# Editing a nanobody against a DUF4926 protein

The target is a bacterial DUF4926 domain-containing protein.

Target sequence: MTTNTIKLLDVVTLTTDLPEYNLSRGQVGTVVEVLGNGKAFEVEFSDRSGRTYESVGLTPNQIMVLHFEPIISEISPVMV

Starting nanobody, numbered sequentially along the chain: ELQLVESGGGLVQAGGSLTVSCAASGFTLSDGLSGWSRQAPGKERELVAYITGLGKIYYEDTVKGRFTISRDNAKNTLYLQMNSLKPEDTAMYYCARLLYGPYSNLYWGQGTQVTVSG

The two are predicted to dock like this:
């Protein structure tokens, strides 16, 4: 029974627009800090070259965790 | 051309220390998410530590307090200082520029071997 708890280094997308940050629903970021004992999360948004262009504290209802791989494997390949 | 080159690996006794380095070229490490992962023989690759473009630092629980990640922006180089090394730290150590999350590598290096005996 895996929880839906948002955790450090989760990949997330916005579920709502944040016009004050020039961010839109669907933009993708990474949880880089857990705040307020899990009540909020700092999320860094990156462009295609990996450059961070925004960092925003968000609540769980403003984000949704994305999964790239099947749940039974929690490790993605690291390529060289 | 975009490259990450790890170095500084070697053989070290349990309880010892070692620093591995990662030199980046073709992009600026300090403007995004980068970090270190490792893979031991027969095991899956795991994240060790990362540093964000804004300078936030995170460690995997088993290395917290023993390992220190740092970045020298003038040299465009990422470091991992490893203290109190244990045999279970034996692995190939890789640095990477991350797009998202710990396994969304954008660029990565060939790795440097760290072997802890004893």
């Amino acid at each position: 029974m895996t929880t839906n708890t948002i955790k450090l280094l989760d990949v997330v997308t916005l579920t709502t627009d944040l016009p004050e940050y020039n961010l839109s629903r669907g933009q993708v970021g990474t949880v880089v800090e857990v705040l307020g004992n899990g009540k909020a999360f700092e999320v860094e948004f990156s462009d295609r070259s990996g450059r961070t262009y925004e960092s925003v504290g968000l609540t769980p209802n403003q984000i949704m965790v994305l999964h790239f791989e099947p749940i039974i494997s929690e490790i993605s390949p690291v390529m060289v | 051309e975009l490259q990450l080159v790890e170095s500084g690996g070697g053989l070290v006794q349990a309880g010892g220390s070692l620093t591995v380095s990662c030199a980046a070229s073709g992009f600026t490490l300090s403007d995004g998410l980068s970090g270190w992962s490792r893979q031991a023989p027969g095991k899956e690759r795991e994240l060790v530590a990362y540093i964000t473009g804004l300078g936030k630092i995170y460690y995997e629980d088993t290395v917290k307090g023993r390992f220190t990640i740092s970045r020298d922006n003038a040299k465009n180089t990422l470091y991992l200082q490893m203290n109190s090394l244990k045999p279970e730290d034996t692995a190939m150590y890789y640095c990477a520029r991350l797009l998202y999350g710990p396994y969304s590598n954008l660029y990565w290096g060939q790795g440097t071997q760290v072997t802890v005996s004893g």

All structures here are computed rather than measured, so every effect on binding is a prediction.

## Trial 1: Y100S/P102Y/N105L

Once Y100S/P102Y/N105L is introduced into CDR3, predicted binding is neither tighter nor weaker. Serine 100 gives up the tyrosine's packing against target V11, V28 and F68 but hydrogen-bonds to the target's R48 backbone. Binder residue 102 moves from target L9 to D47 and R48 as the pose shifts, while position 105 still lacks a steady partner. Gains and losses appear to cancel, and the starting design remains the baseline.

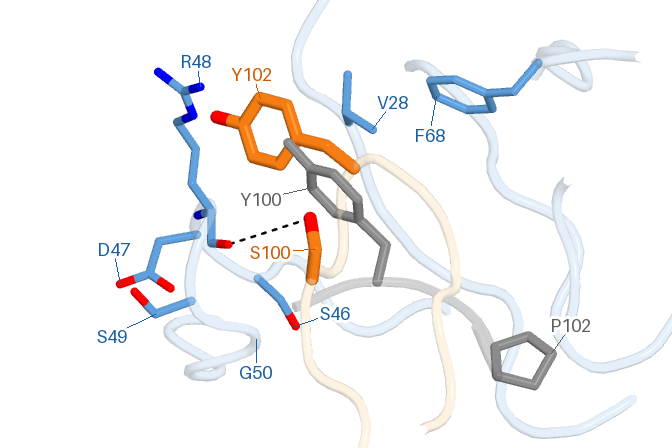
Y100S and P102Y near target V28, D47, R48 and F68, with old side chains gray, new ones orange and target residues blue. These views use one predicted model apiece and draw its polar contacts as dashes; the text goes by what most predictions agree on, which may be fewer bonds.

## Trial 2: L98R/Y103I

With L98R/Y103I, predicted affinity rises. In CDR3, leucine 98 only grazes target G50, whereas the longer, polar arginine hydrogen-bonds to target T30 and the L9 backbone and lies against V11. Neither residue at binder position 103 makes a steady contact. Arginine is the likelier contributor, but the edits are not separated and the pose also shifts. Both enter the baseline.

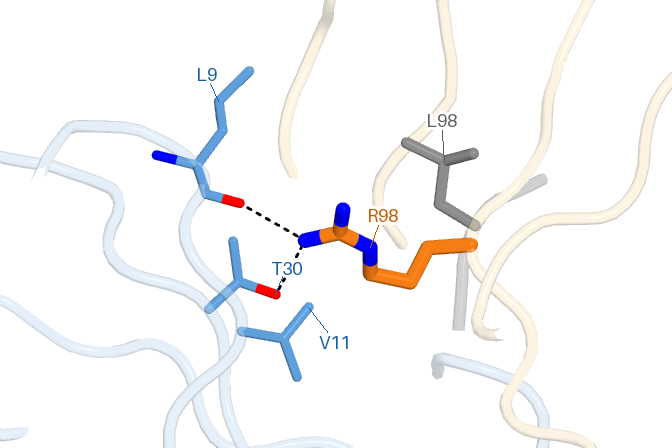
L98R beside target L9, V11 and T30.

## Trial 3: D31G/G101E/S104P

If D31G/G101E/S104P is made, the nanobody is expected to bind better. In CDR3, glutamate 101 adds a salt bridge, a backbone hydrogen bond and packing with target R48, while proline 104 settles against the target's hydrophobic V11 and F68. In CDR1, glycine 31 loses the salt bridge to target R51 but keeps its backbone bond to target T52. The CDR3 gains plausibly outweigh that loss, and all three edits carry forward.

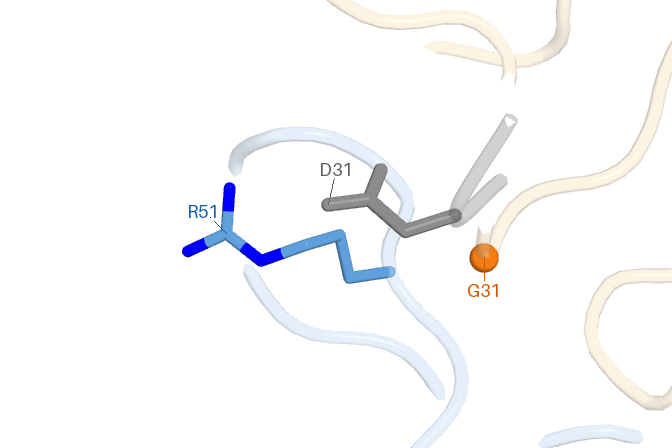
D31G beside target R51.

## Trial 4: Y58K/R98L/E101D

The binder carrying Y58K/R98L/E101D is predicted to fall far short of the baseline. Leucine 98 rests on target T30 but cannot make arginine's hydrogen bonds, and the shorter aspartate 101 loses the salt bridge to target R48. In CDR2, lysine 58 trades a hydrogen bond to target E33 for a salt bridge. The lost CDR3 bonds may explain the decline, and the edits are dropped.

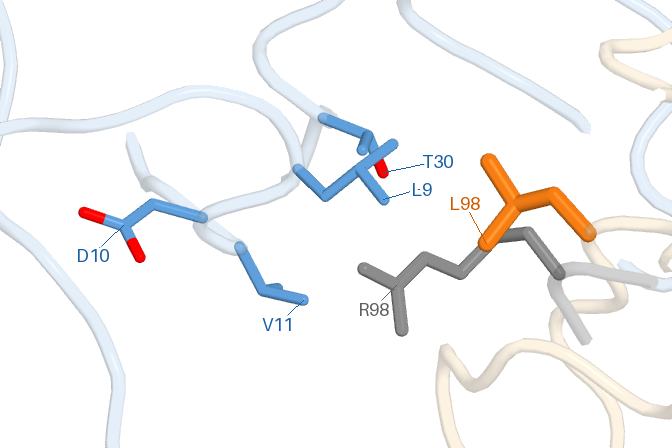
R98L beside target L9, D10, V11 and T30.

## Trial 5: R97A/R98L

Once R97A/R98L is introduced, modelled binding becomes much weaker. Alanine 97 loses the hydrogen bonds to the target backbone at S49 and G50, and leucine 98 loses those to target L9 and T30. Nearby binder Y100 also sheds two hydrogen bonds, suggesting that removing both arginines unsettles CDR3. The baseline stands.

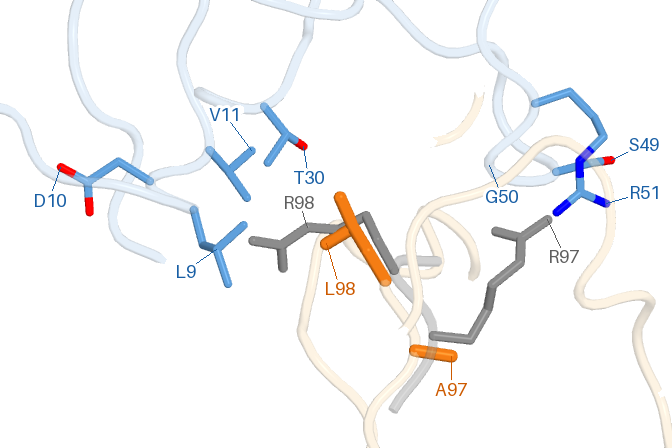
R97A and R98L near target L9, T30, S49 and G50.

## Trial 6: G53A/Y58N

With G53A/Y58N in CDR2, computed affinity falls. Alanine 53 keeps the backbone hydrogen bond to target E44 and touches target T52, but binder L54 stops packing against both. The shorter asparagine 58 loses target E33 and only brushes L8. Either change could be responsible, and neither is kept.

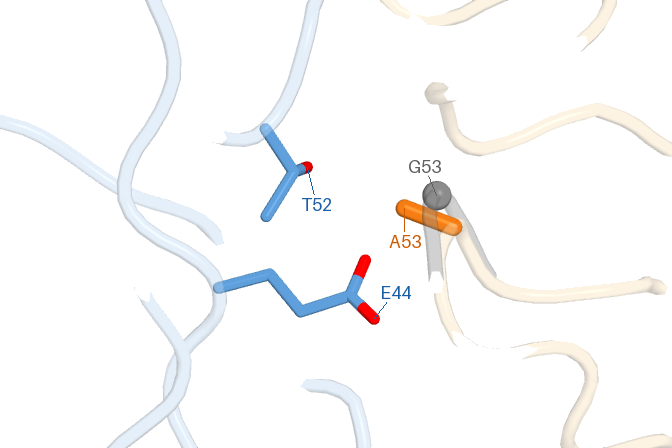
G53A beside target E44 and T52.

## Trial 7: G32D/E101D

If G32D/E101D is made, the nanobody is predicted to bind far worse. Aspartate 32 in CDR1 gains a salt bridge to target R51, but aspartate 101 again loses the one to target R48, so reach seems to matter as well as charge. Binder R97 also loses its bond to target G50, perhaps because a side chain at binder position 32 disturbs that spot. The baseline is unchanged.

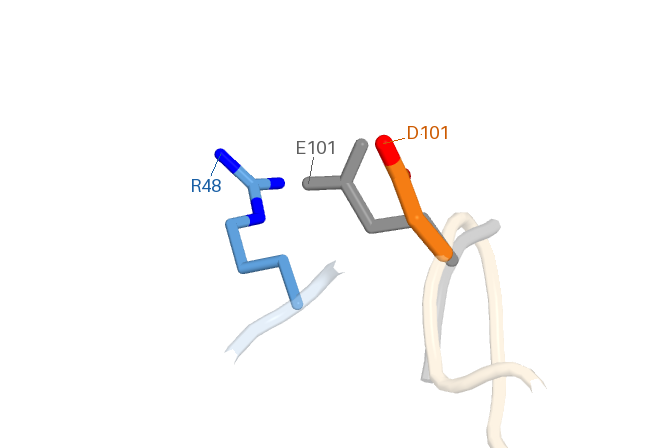
E101D beside target R48.

## Trial 8: Y58L/R98V/Y100L

The binder carrying Y58L/R98V/Y100L roughly matches the baseline in predicted binding. Its new side chains give up hydrogen bonds to target E33, L9 and T30. In return, leucine 58 meets target L8, leucine 100 retains target V28, S46 and R48, and binder L33 and L47 gain packing. Hydrophobic contact may compensate, and binder R98 appears replaceable in this setting. The edits are not adopted.

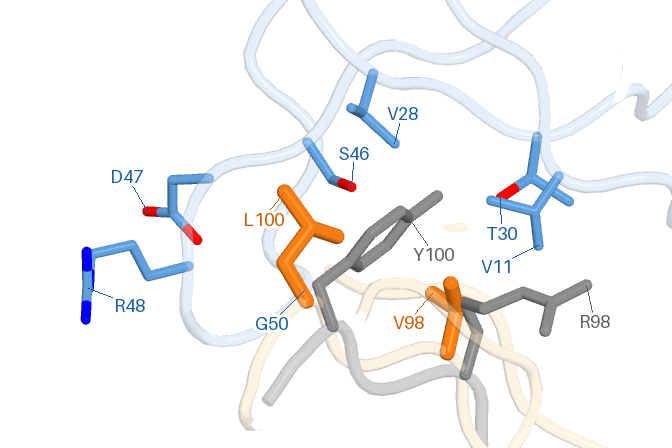
R98V and Y100L near target V28, T30, S46 and R48.

## Trial 9: R98Y/P104Y

Once R98Y/P104Y is introduced, predicted binding becomes far weaker. Tyrosine 98 keeps the hydrogen bond to the target's L9 backbone but not to T30, and tyrosine 104 spreads across target V11, V28, L66 and F68. Meanwhile, binder Y100 loses target V28 and G29. The two added rings may crowd CDR3, and both are discarded.

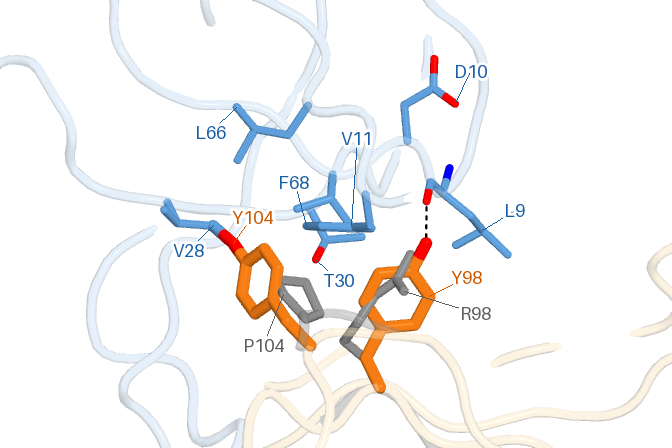
R98Y and P104Y near target L9, V11, T30, L66 and F68.

## Trial 10: G53E/Y100G

With G53E/Y100G, expected affinity falls sharply. The complex cannot be modelled reliably, so only the old contacts offer clues. Glycine 100 removes a ring from a residue nestled among target V28, G29, S46, R48 and G50. Glutamate 53 adds negative charge where the binder backbone bonded to the target's acidic E44. The baseline stays.

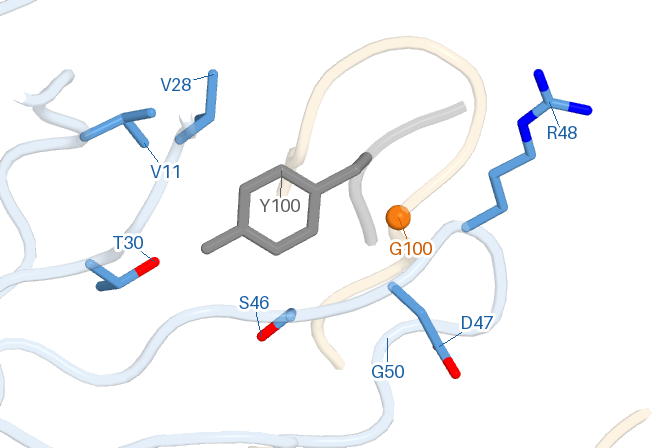
Y100G with target V28, T30, S46 and R48.

## Trial 11: K56H/Y58T

If K56H/Y58T is made in CDR2, the nanobody is expected to bind worse. Binder position 56 is marginal either way, with lysine skimming target E33 and E42 and histidine skimming E44. Threonine 58 loses the tyrosine's hydrogen bond and packing with target E33 and finds no substitute, which is the likelier cost. Neither edit is retained.

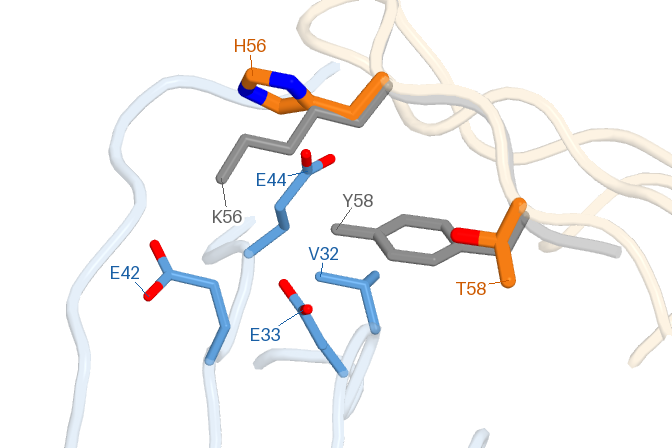
K56H and Y58T near target V32, E33, E42 and E44.

## Trial 12: G32T/R98Y/L106W

The binder carrying G32T/R98Y/L106W is predicted to underperform the baseline by a wide margin. No dependable pose emerges to explain why. In the baseline, binder G32 and L106 lightly touch target G50 and L9, respectively, while binder R98 bonds to target L9 and T30. The added bulk may fit poorly, and the edits are set aside.

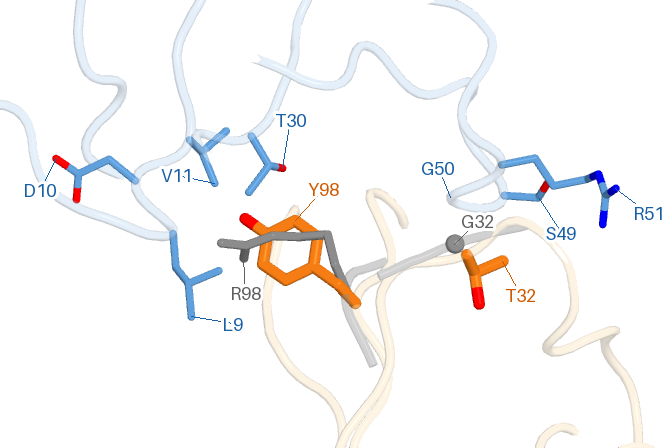
G32T and R98Y with target L9, T30, G50 and R51.

## Trial 13: Y58K/Y100F

Once Y58K/Y100F is introduced, modelled binding becomes tighter. Lysine 58 forms a salt bridge with target E33. Phenylalanine 100 loses the hydrogen bonds to target T30 but preserves the packing against target V28, G29, S46, R48 and G50 and the backbone bond to R48. The hydroxyl thus seems dispensable and the charge pair useful, although neither edit is tested alone. Both join the baseline.

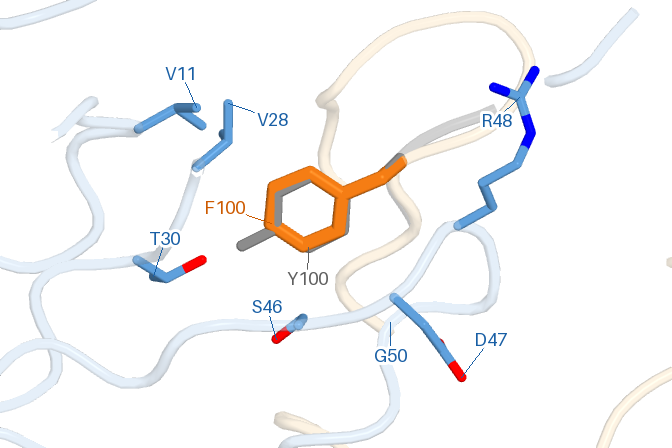
Y100F among target V28, T30, S46, R48 and G50.

## Trial 14: L54K/L99D

With L54K/L99D, predicted affinity falls. Lysine 54 in CDR2 keeps the leucine's contacts and adds packing against target E44 and E54. Aspartate 99 in CDR3 lies against target S49, as leucine did, and binder F100 loses target G29. These contacts do not clearly explain the decline, though partly burying new charges could be costly. The baseline holds.

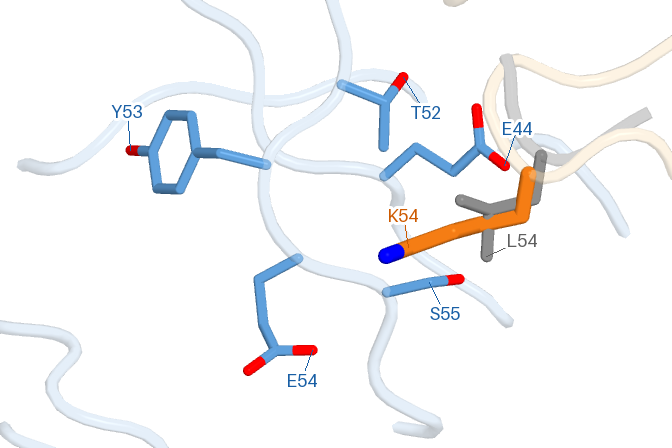
L54K beside target E44, T52, E54 and S55.

## Trial 15: Y50V/P102I/Y107L

If Y50V/P102I/Y107L is made, the nanobody is predicted to bind worse. Valine 50 in CDR2 touches target L9 instead of L8 and has no hydroxyl to bond with the target's V32 backbone. CDR3 positions 102 and 107 lack steady contacts before and after. This points to binder position 50, without excluding effects on loop shape. The edits are dropped.

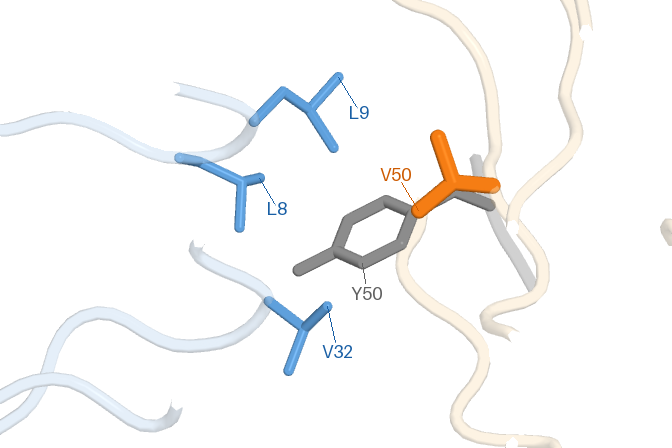
Y50V beside target L8, L9 and V32.

## Trial 16: G32A/Y50H

The binder carrying G32A/Y50H trails far behind the baseline in computed binding. Histidine 50 preserves the contacts with target L8 and V32, and alanine 32 only grazes target G50 and R51. Binder R97 loses its bond to target G50, as it did in trial 7. The contacts hardly account for so large a drop, but the binder may need glycine's small size or flexibility at position 32. Neither edit is kept.

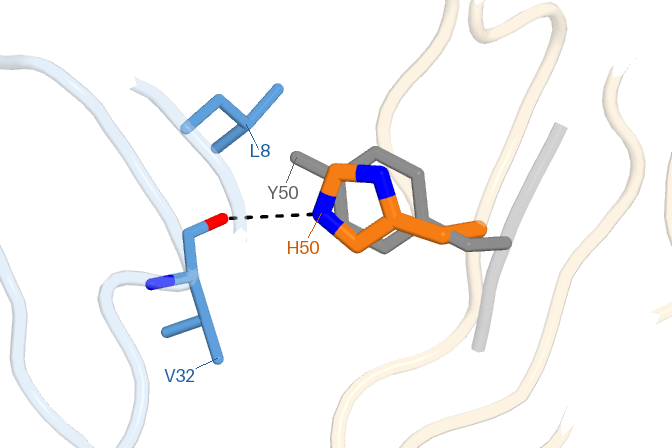
Y50H beside target L8 and V32.

## What the target wants from a binder

The best design comes from trial 13 and carries D31G/Y58K/L98R/Y100F/G101E/Y103I/S104P. It is predicted to bind far better than the start, with moderate confidence in its modelled interface.

Final sequence: ELQLVESGGGLVQAGGSLTVSCAASGFTLSGGLSGWSRQAPGKERELVAYITGLGKIKYEDTVKGRFTISRDNAKNTLYLQMNSLKPEDTAMYYCARRLFEPIPNLYWGQGTQVTVSG

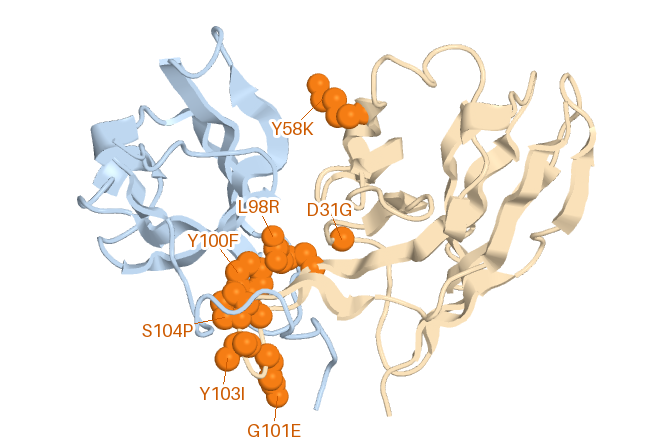
The final complex, with the target pale blue, the binder pale orange and side chains that differ from the start as orange spheres.

In CDR3, the predictions favor arginine 97 bonding to the target's S49 and G50 backbone, and arginine 98 bonding to target L9 and T30. They also favor an aromatic ring at 100 between target V28 and R48, glutamate at 101 to reach target R48, and nonpolar isoleucine 103 and proline 104 against target F68. A more hydrophobic combination at binder positions 58, 98 and 100 is tolerated but brings no gain.

In CDR2, they favor tyrosine 50 by target L8 and V32, hydrogen bonds from binder residues 52 to 54 to target E44, and lysine 58 opposite target E33. CDR1 holds target R51 and T52 through its backbone, while framework L47 covers target L8 and L9.

The predictions argue against replacing binder G32, shortening glutamate 101 to aspartate, placing leucine or tyrosine at 98, or using a short polar residue at 58. Because every trial combines edits, each of these preferences remains an inference.